# Side-chain edits in a nanobody against a DUF1798 family protein

Target, a DUF1798 family protein: MLQQCIESLMNDIIRIEHYFKASKDGQQFNFVMDIQPFTEKVDKHLSMLENYKVQVISLPLMNEKKYQLMIAHIKDLSVSCFFSKTSKKVFIDQFKAVKHELHYLNRMINT

Starting nanobody, numbered sequentially along the chain: QVQLQESGGGLVQPGGSLRLSCAASGTAFRLYLLGWYRQAPGKERELVASILGDGDTNYAESVEGRFTISRDNVKNTLYLQMNSLKPEDTAMYYCRDFTHRSWGQGTQVTVSS

Computed backbone of the complex, before any changes:
């Protein structure tokens, strides 16, 4: 259901923020043990959301371009959060945009 | 979007060497995690090697010690040096930008006597 897809992605961005803070604090992550399993989980949640794309882009403040950009930002964040080299400014800008859009979707499906 | 173009494939005898290249363009993306995958006829695509933005590398067991992944950040190019090639290395080899889930077109490597 669409509600579950949105909740899964909201949980994913919480984990993304946690990983970003950990990477800035010097934690190193392994591709096979850490990065790949997480990105596969995020990609599964994004593929489930795709089943509801028509419903999502029909919302008043959504459209095809915003939808695709949100997906692209989530994909980028799901990898970039693991690296201390990631620009804090760029990461936070993308993260806030995704968070805002997911909260909008969550609000709209609960009304 | 990142655009990826592989080159350097070909026919080689067992025990031979090849060097694959992958030119990355499209510029707005951070190339934090790049890799090489391969797909033999009738098999699933598998990870061969990966390299992080800090240079840390990872290899499939089947190629460890024989293949070396590297990157040139000036040329925005990813490399795979393949030594001691075996017939079972025969496959289409694909470059991947893992951050944006982008694939190259592939380059064929055939190891045959």
């Amino acid at each position: 259901m669409l509600q579950q897809c949105i909740e899964s992605l909201m949980n994913d961005i919480i984990r993304i923020e946690h990983y970003f803070k950990a990477s800035k604090d010097g934690q190193q992550f392994n591709f096979v043990m850490d990065i790949q399993p997480f990105t596969e989980k995020v990609d599964k949640h994004l593929s489930m959301l795709e089943n509801y794309k028509v419903q999502v882009i029909s919302l008043p403040l959504m459209n095809e371009k915003k939808y695709q950009l949100m997906i692209a930002h989530i994909k980028d964040l799901s990898v970039s959060c693991f690296f201390s080299k990631t620009s804090k400014k760029v990461f936070i800008d993308q993260f806030k945009a995704v968070k805002h859009e997911l909260h909008y979707l969550n609000r709209m499906i609960n009304t | 979007q990142v655009q990826l173009q592989e080159s350097g494939g070909g026919l080689v005898q067992p025990g031979g060497s090849l060097r694959l290249s992958c030119a990355a363009s499209g510029t707005a993306f951070r190339l934090y995690l790049l890799g090489w995958y391969r797909q033999a006829p009738g098999k699933e695509r598998e990870l061969v090697a990966s390299i992080l933005g800090d240079g840390d590398t990872n290899y499939a067991e089947s190629v460890e010690g024989r293949f070396t992944i590297s990157r040139d950040n000036v040329k925005n190019t990813l490399y795979l040096q393949m030594n001691s090639l075996k017939p079972e290395d025969t496959a289409m080899y694909y470059c991947r930008d893992f951050t944006h889930r982008s694939w190259g077109q592939g380059t064929q490597v055939t190891v045959s006597s």

All structures and outcomes described here were computed, and none was measured.

## Gly53 to Pro, Asn58 to Lys and Thr99 to Leu

The variant combining Gly53 to Pro, Asn58 to Lys and Thr99 to Leu lost predicted binding strength against the starting design. In the starting nanobody, the backbone of Gly53 in CDR2 hydrogen-bonded to target Lys85, Asn58 grazed target Phe31 and Val32, and Thr99 in CDR3 rested against target Asp76. The variant could not be placed reliably on the target, and no single edit could be blamed. The starting sequence remained the working design.

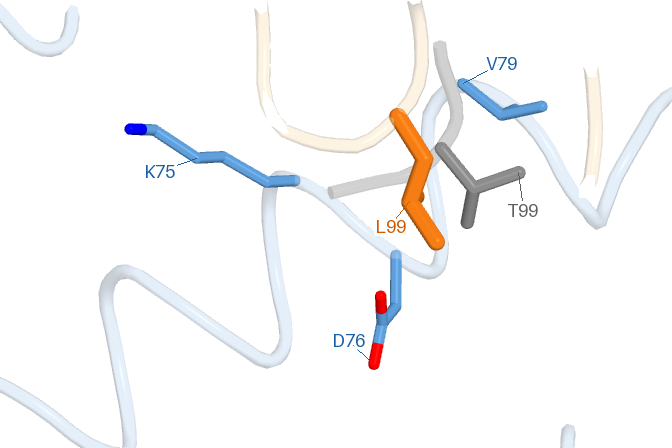
Thr99 to Leu near target Lys75, Asp76 and Val79, with the old side chain gray, the new one orange and target residues blue. Each close-up shows one of several predicted models, with close polar atoms joined by dashes; the description keeps to bonds found in a majority of the models.

## Gly53 to Leu

The Gly53 to Leu variant was set against the working design, and its predicted binding was superior. The backbone hydrogen bond to target Lys85 gave way to close contact between the leucine and that residue, while binder Leu33 lost touch with target Val79. Lysine carries a long hydrocarbon stem beneath its charge, and covering it may have repaid those losses. Leu53 was carried forward.

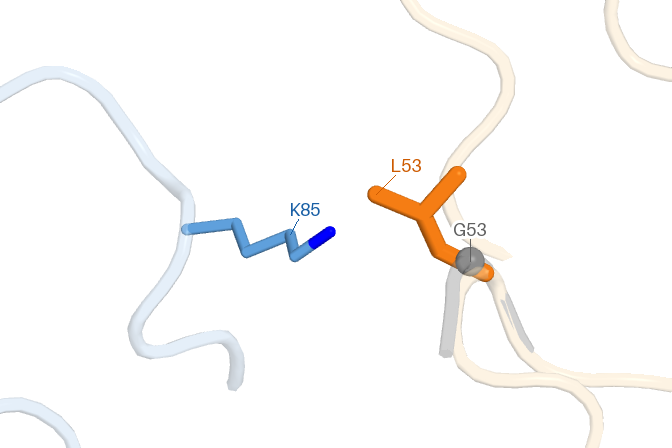
Gly53 to Leu beside target Lys85.

## Asn58 to Phe, Thr99 to Trp and Arg101 to Gln

Asn58 to Phe, Thr99 to Trp and Arg101 to Gln were together predicted to reduce affinity. In the working design, Arg101 of CDR3 formed a salt bridge with target Asp43, lay along Lys75, and hydrogen-bonded to the Lys75 backbone and to Ser78. Gln101 kept no lasting contact, and the nanobody adopted another pose. Its Phe58 met target Arg15, His18 and Tyr19, and its Trp99 met target Met10, Ile13, Lys99, Leu102 and His103. These new aromatic contacts apparently did not make up for the original site, and the edits were dropped.

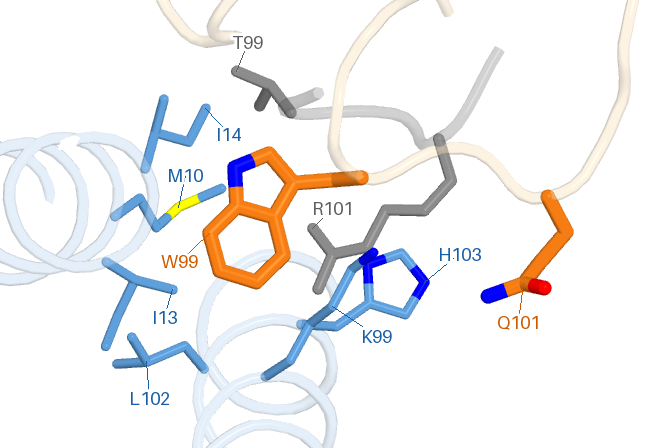
Thr99 to Trp and Arg101 to Gln, with the old binder laid onto the new pose, near target Met10, Ile13, Leu102 and His103.

## Arg101 to Tyr

The verdict on Arg101 to Tyr was much poorer predicted binding. No dependable pose emerged. Tyrosine can donate a hydrogen bond, but it has neither the positive charge that complemented target Asp43 nor the branched tip that can serve several acceptors at once. The arginine, which this result marked as a likely anchor, was retained.

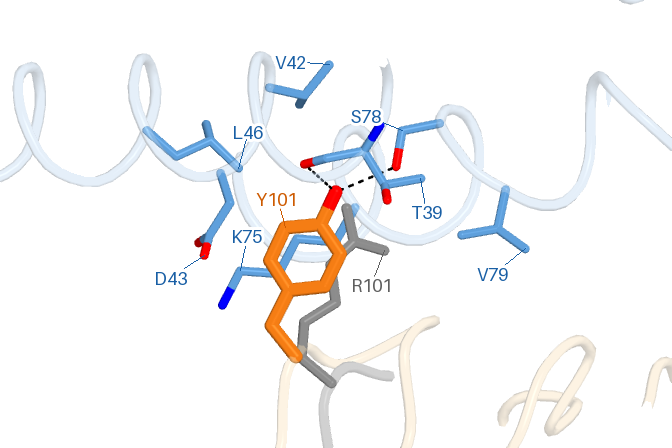
Arg101 to Tyr among target Thr39, Asp43, Lys75 and Ser78.

## Ser50 to Ala

Ser50 to Ala yielded a binder predicted to grip the target more firmly. This CDR2 position touched target Phe31 both before and after the edit, and binder Asn58 now settled against the same residue. Removing a hydroxyl beside a nonpolar ring probably spared the cost of stripping water from a polar group. Ala50 joined Leu53 in the working design.

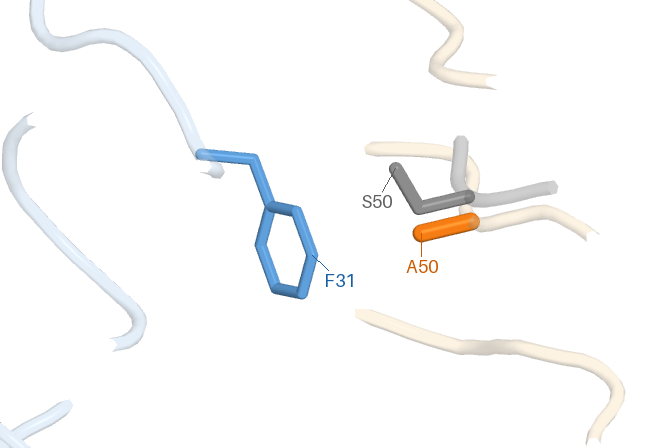
Ser50 to Ala beside target Phe31.

## Leu33 to Tyr

The modelled interaction of the Leu33 to Tyr variant was far weaker than that of the working design. Leu33, in CDR1, had lain against target Phe31, and with tyrosine there the complex had no trustworthy arrangement. Although aromatic rings often pair well, this space may have been too tight for a longer, rigid side chain with a polar tip. Leucine stayed.

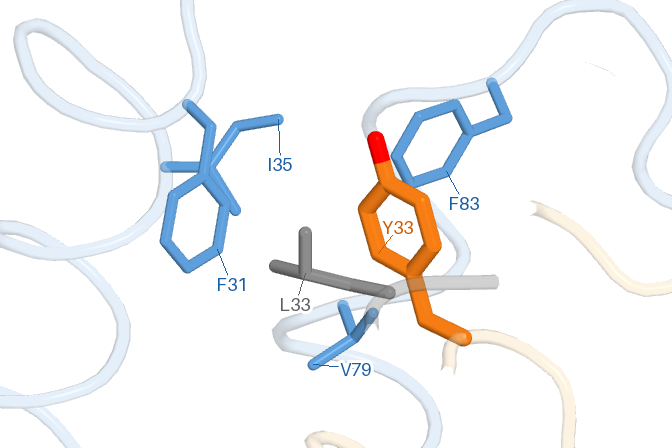
Leu33 to Tyr among target Phe31, Ile35, Val79 and Phe83.

## Arg30 to Tyr

The Arg30 to Tyr variant proved inferior to the working design in predicted binding. Arg30, in CDR1, had made a salt bridge with target Asp76 and a hydrogen bond to Gln94, whereas tyrosine found no stable partner. Binder Leu33 gained target Val79 and Phe83, and binder Leu53 also reached Phe83, but Tyr32 left target Ser80 and Phe83, and Asn58 left target Phe31. The decline could have reflected this rearrangement as well as the lost charge pair. The edit was rejected.

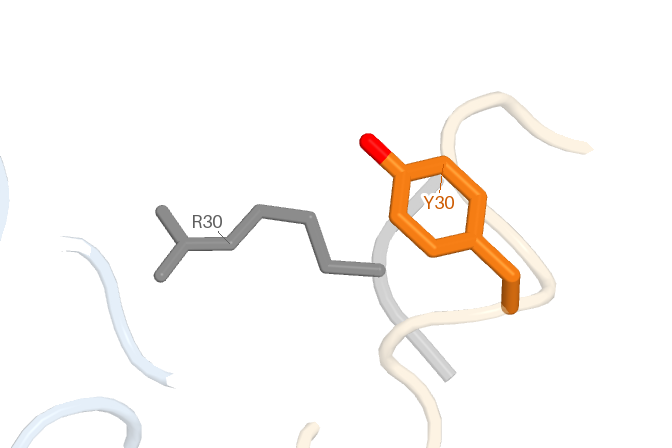
Arg30 to Tyr, with the old binder laid onto the new pose and no target residue close enough to be drawn.

## Thr99 to Asn

Thr99 to Asn was predicted to enhance affinity for the target. Threonine had merely rested against target Asp76. Asparagine hydrogen-bonded to it, made a further link between the two backbones, and touched target Val79. Elsewhere, binder Leu33 regained Val79 and binder Leu53 reached target Phe83. An amide is a good donor for a carboxylate, and it plausibly turned simple proximity into a directed interaction. Asn99 entered the working design.

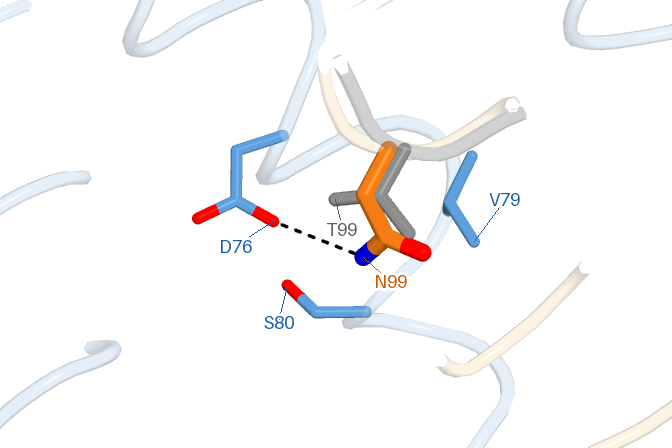
Thr99 to Asn near target Asp76, Val79 and Ser80.

## Arg30 to Lys, Tyr32 to Val and Leu52 to Phe

For Arg30 to Lys, Tyr32 to Val and Leu52 to Phe together, the prediction was poorer binding. Lysine kept the charge at position 30 but not the salt bridge to target Asp76. In CDR1, Tyr32 had spanned target Ser80, Phe83 and Thr86, of which valine reached only Phe83. In CDR2, Phe52 added target Ile35 to the Phe83 contact of Leu52.

Binder Asp54 gained target Phe83 and Asn99 bonded to target Ser80, but Asn99 lost its backbone link to Asp76, and Leu53 left target Lys85. The effects of the edits could not be separated, and none was kept.

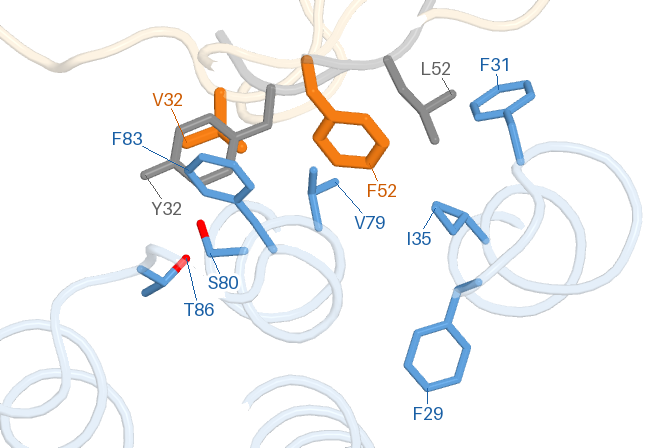
Tyr32 to Val and Leu52 to Phe near target Ile35, Ser80, Phe83 and Thr86.

## Arg30 to Tyr, Tyr32 to Ser and Leu52 to Met

Arg30 to Tyr, Tyr32 to Ser and Leu52 to Met gave a binder expected to hold the target about as firmly as the working design did. Neither Tyr30 nor Ser32 engaged the target consistently, and Leu53 parted from target Lys85. Flexible Met52, however, touched target Phe31 as well as Phe83, and binder Leu33 gained target Ile35 and Phe83. The added nonpolar contact may have offset the losses, which suggested that Arg30 and Tyr32 were not indispensable. The working design was unchanged.

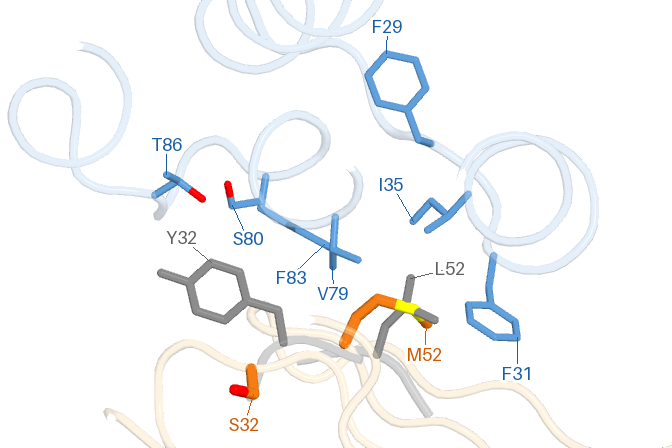
Leu52 to Met and Tyr32 to Ser near target Phe31, Ile35, Ser80 and Phe83.

## Arg101 to Trp

The Arg101 to Trp variant lost a great deal of predicted strength against the working design. As with tyrosine, no credible pose was found. A broad, neutral ring system seemed a poor substitute for a flexible cation that could reach target Asp43, Ser78 and the Lys75 backbone together. Arg101 stayed.

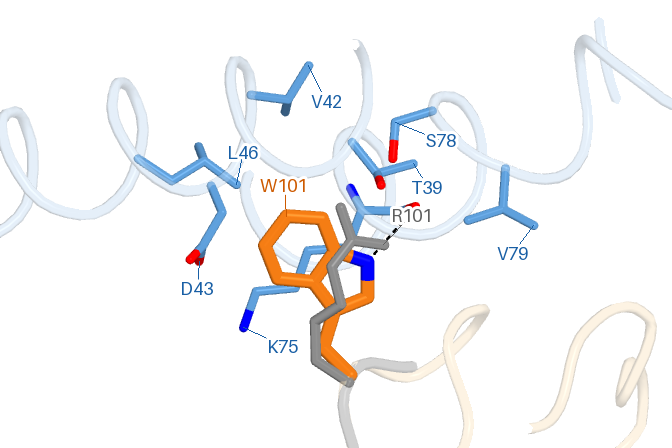
Arg101 to Trp among target Thr39, Asp43, Lys75 and Ser78.

## Leu52 to Glu, Asn99 to Trp and Arg101 to Glu

With Leu52 to Glu, Asn99 to Trp and Arg101 to Glu, computed binding was far inferior. The pose was too uncertain to read contacts from. On the old footing, the edits would have put a charge beside target Phe83, removed the amide facing target Asp76, and set a carboxylate opposite target Asp43. Any of these could have contributed, and all were discarded.

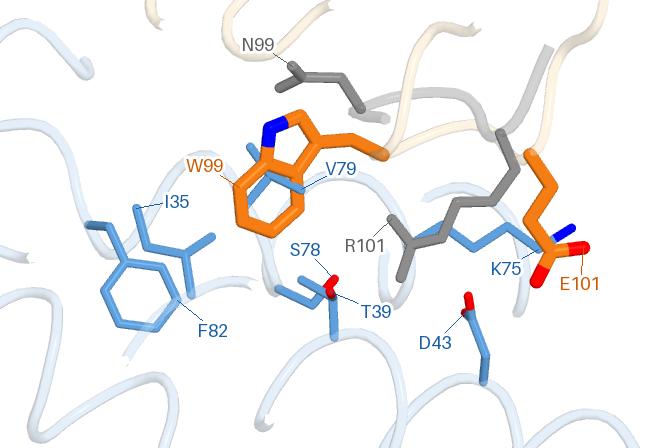
Asn99 to Trp and Arg101 to Glu, with the variant laid onto the earlier design's pose, near target Asp43, Lys75, Ser78 and Val79.

## Arg30 to Gly

Arg30 to Gly was predicted to lower affinity relative to the working design. The salt bridge to target Asp76 disappeared, with no other contact gained or lost. This suggested that arginine was useful when nothing compensated for its removal, although glycine may also have loosened the loop. The edit was not adopted.

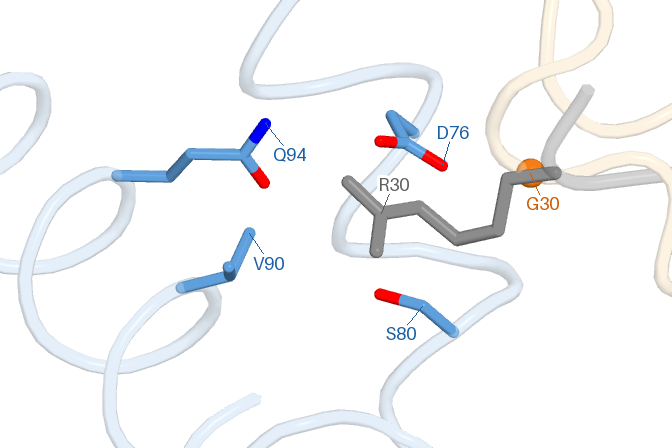
Arg30 to Gly near target Asp76, Ser80, Val90 and Gln94.

## Ala50 to Asn

The bottom line on Ala50 to Asn was poorer predicted binding. Asparagine only brushed target Phe31, against which alanine had sat closely. Binder Leu33 gained target Phe83 and Asn99 drew closer to target Asp76, but Arg30 lost its salt bridge and Tyr32 left target Ser80 and Phe83. A larger, polar group beside the ring may have disturbed the seating of the whole nanobody. Ala50 was retained.

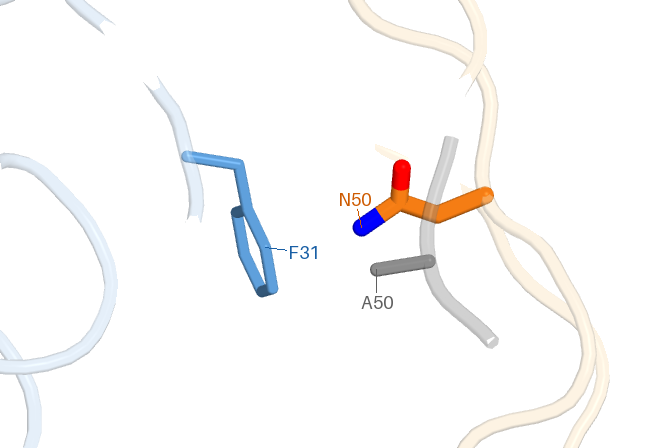
Ala50 to Asn beside target Phe31.

## Tyr32 to Pro

Tyr32 to Pro produced a binder with a weaker predicted grip. Proline kept target Phe83 but did not reach Ser80 or Thr86. Binder Asn99 gained a hydrogen bond to Ser80, while Leu53 lost target Phe83 and Asn58 lost target Phe31. Since the variant containing Ser32 had held level, smaller size was perhaps only part of the cause, and proline's backbone constraint may also have mattered. Tyrosine stayed.

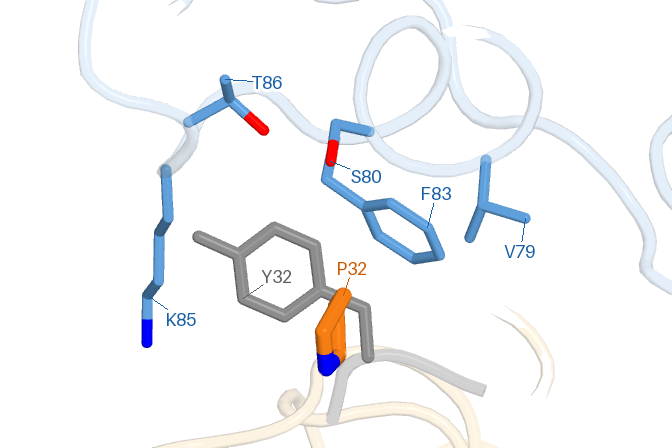
Tyr32 to Pro near target Ser80, Phe83 and Thr86.

## Ala28 to Asn, Leu52 to Gly and Asn58 to Tyr

The variant carrying Ala28 to Asn, Leu52 to Gly and Asn58 to Tyr gained predicted strength over the working design. Position 28, in CDR1, made no persistent target contact in either form. Gly52 only skimmed target Phe83, but binder Leu33 and Asp54 now lay against that residue, and Asp54 hydrogen-bonded to the backbone of target Ser84. Tyr58 met target Phe31 and Val32, as asparagine had.

Glycine may have let CDR2 approach more closely, and tyrosine may have covered the nonpolar patch better, but no edit was tested alone. The gain came despite loss of the Arg30 salt bridge and the Asn99 backbone link, both to target Asp76. All three edits were carried forward.

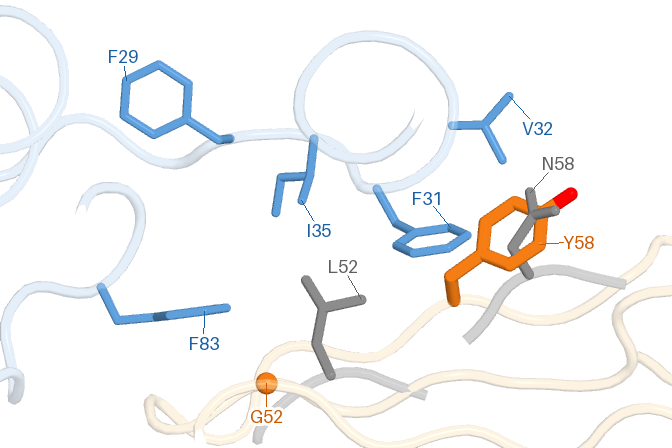
Asn58 to Tyr and Leu52 to Gly near target Phe31, Val32 and Phe83.

## Ala50 to Ser

The Ala50 to Ser variant was set against the new working design, and its predicted binding was inferior. Serine still touched target Phe31, and binder Asn99 recovered its backbone bond to target Asp76, but Tyr32 withdrew from target Ser80, Phe83 and Thr86. Alanine was thus preferred to serine in two different backgrounds, consistent with a hydroxyl being unwelcome beside Phe31. Ala50 was kept.

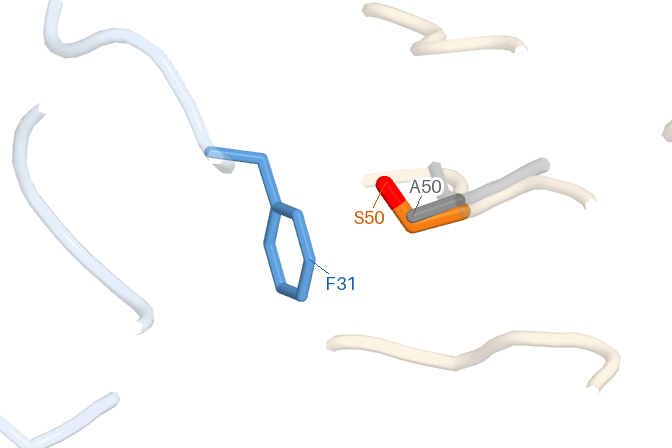
Ala50 to Ser beside target Phe31.

## The resulting design

The best design overall carried Ala28 to Asn, Ser50 to Ala, Leu52 to Gly, Gly53 to Leu, Asn58 to Tyr and Thr99 to Asn. It was predicted to bind far better than the starting nanobody, and its interface was modelled with confidence.

Final sequence: QVQLQESGGGLVQPGGSLRLSCAASGTNFRLYLLGWYRQAPGKERELVAAIGLDGDTYYAESVEGRFTISRDNVKNTLYLQMNSLKPEDTAMYYCRDFNHRSWGQGTQVTVSS

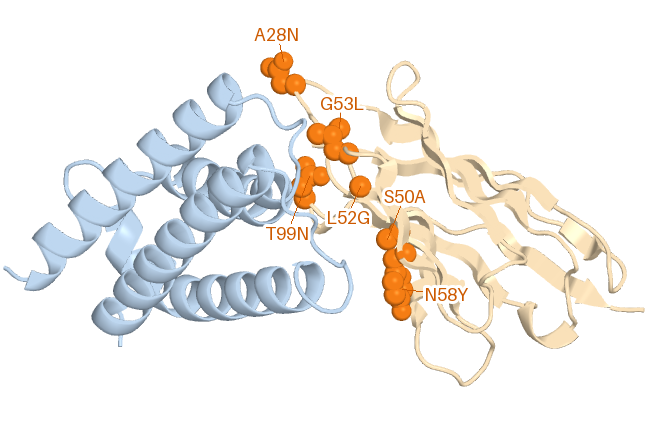
The whole final complex, with the target pale blue, the binder pale orange and side chains that differ from the start as orange spheres.

## What the predictions favor against this target

The predictions favor a nonpolar surround for target Phe31, supplied by binder Leu33, framework Leu47, Ala50, Tyr58 and Phe98. Fit matters alongside chemistry: position 50 did best small and nonpolar, and position 33 did much better with leucine than with tyrosine.

Around target Phe83 and Lys85, they favor leucine at binder position 53 and the broad ring of Tyr32. In the final model, binder Asp54 also hydrogen-bonded to target Ser84 and the Lys85 backbone. Gly52 and Tyr58 are supported only as a set with Asn28.

On the polar side, they favor arginine at binder position 101, facing target Asp43, Lys75 and Ser78, and asparagine at 99 to bond with target Asp76. Arg30 outperformed its single replacements, but it ended against target Val90, so its salt bridge appears optional.

The changes to avoid are replacement of Arg101, tyrosine at 33, polar side chains at 50 and proline at 32. Every variant lacking Arg101 had weaker predicted binding and either changed its pose or had no reliable one.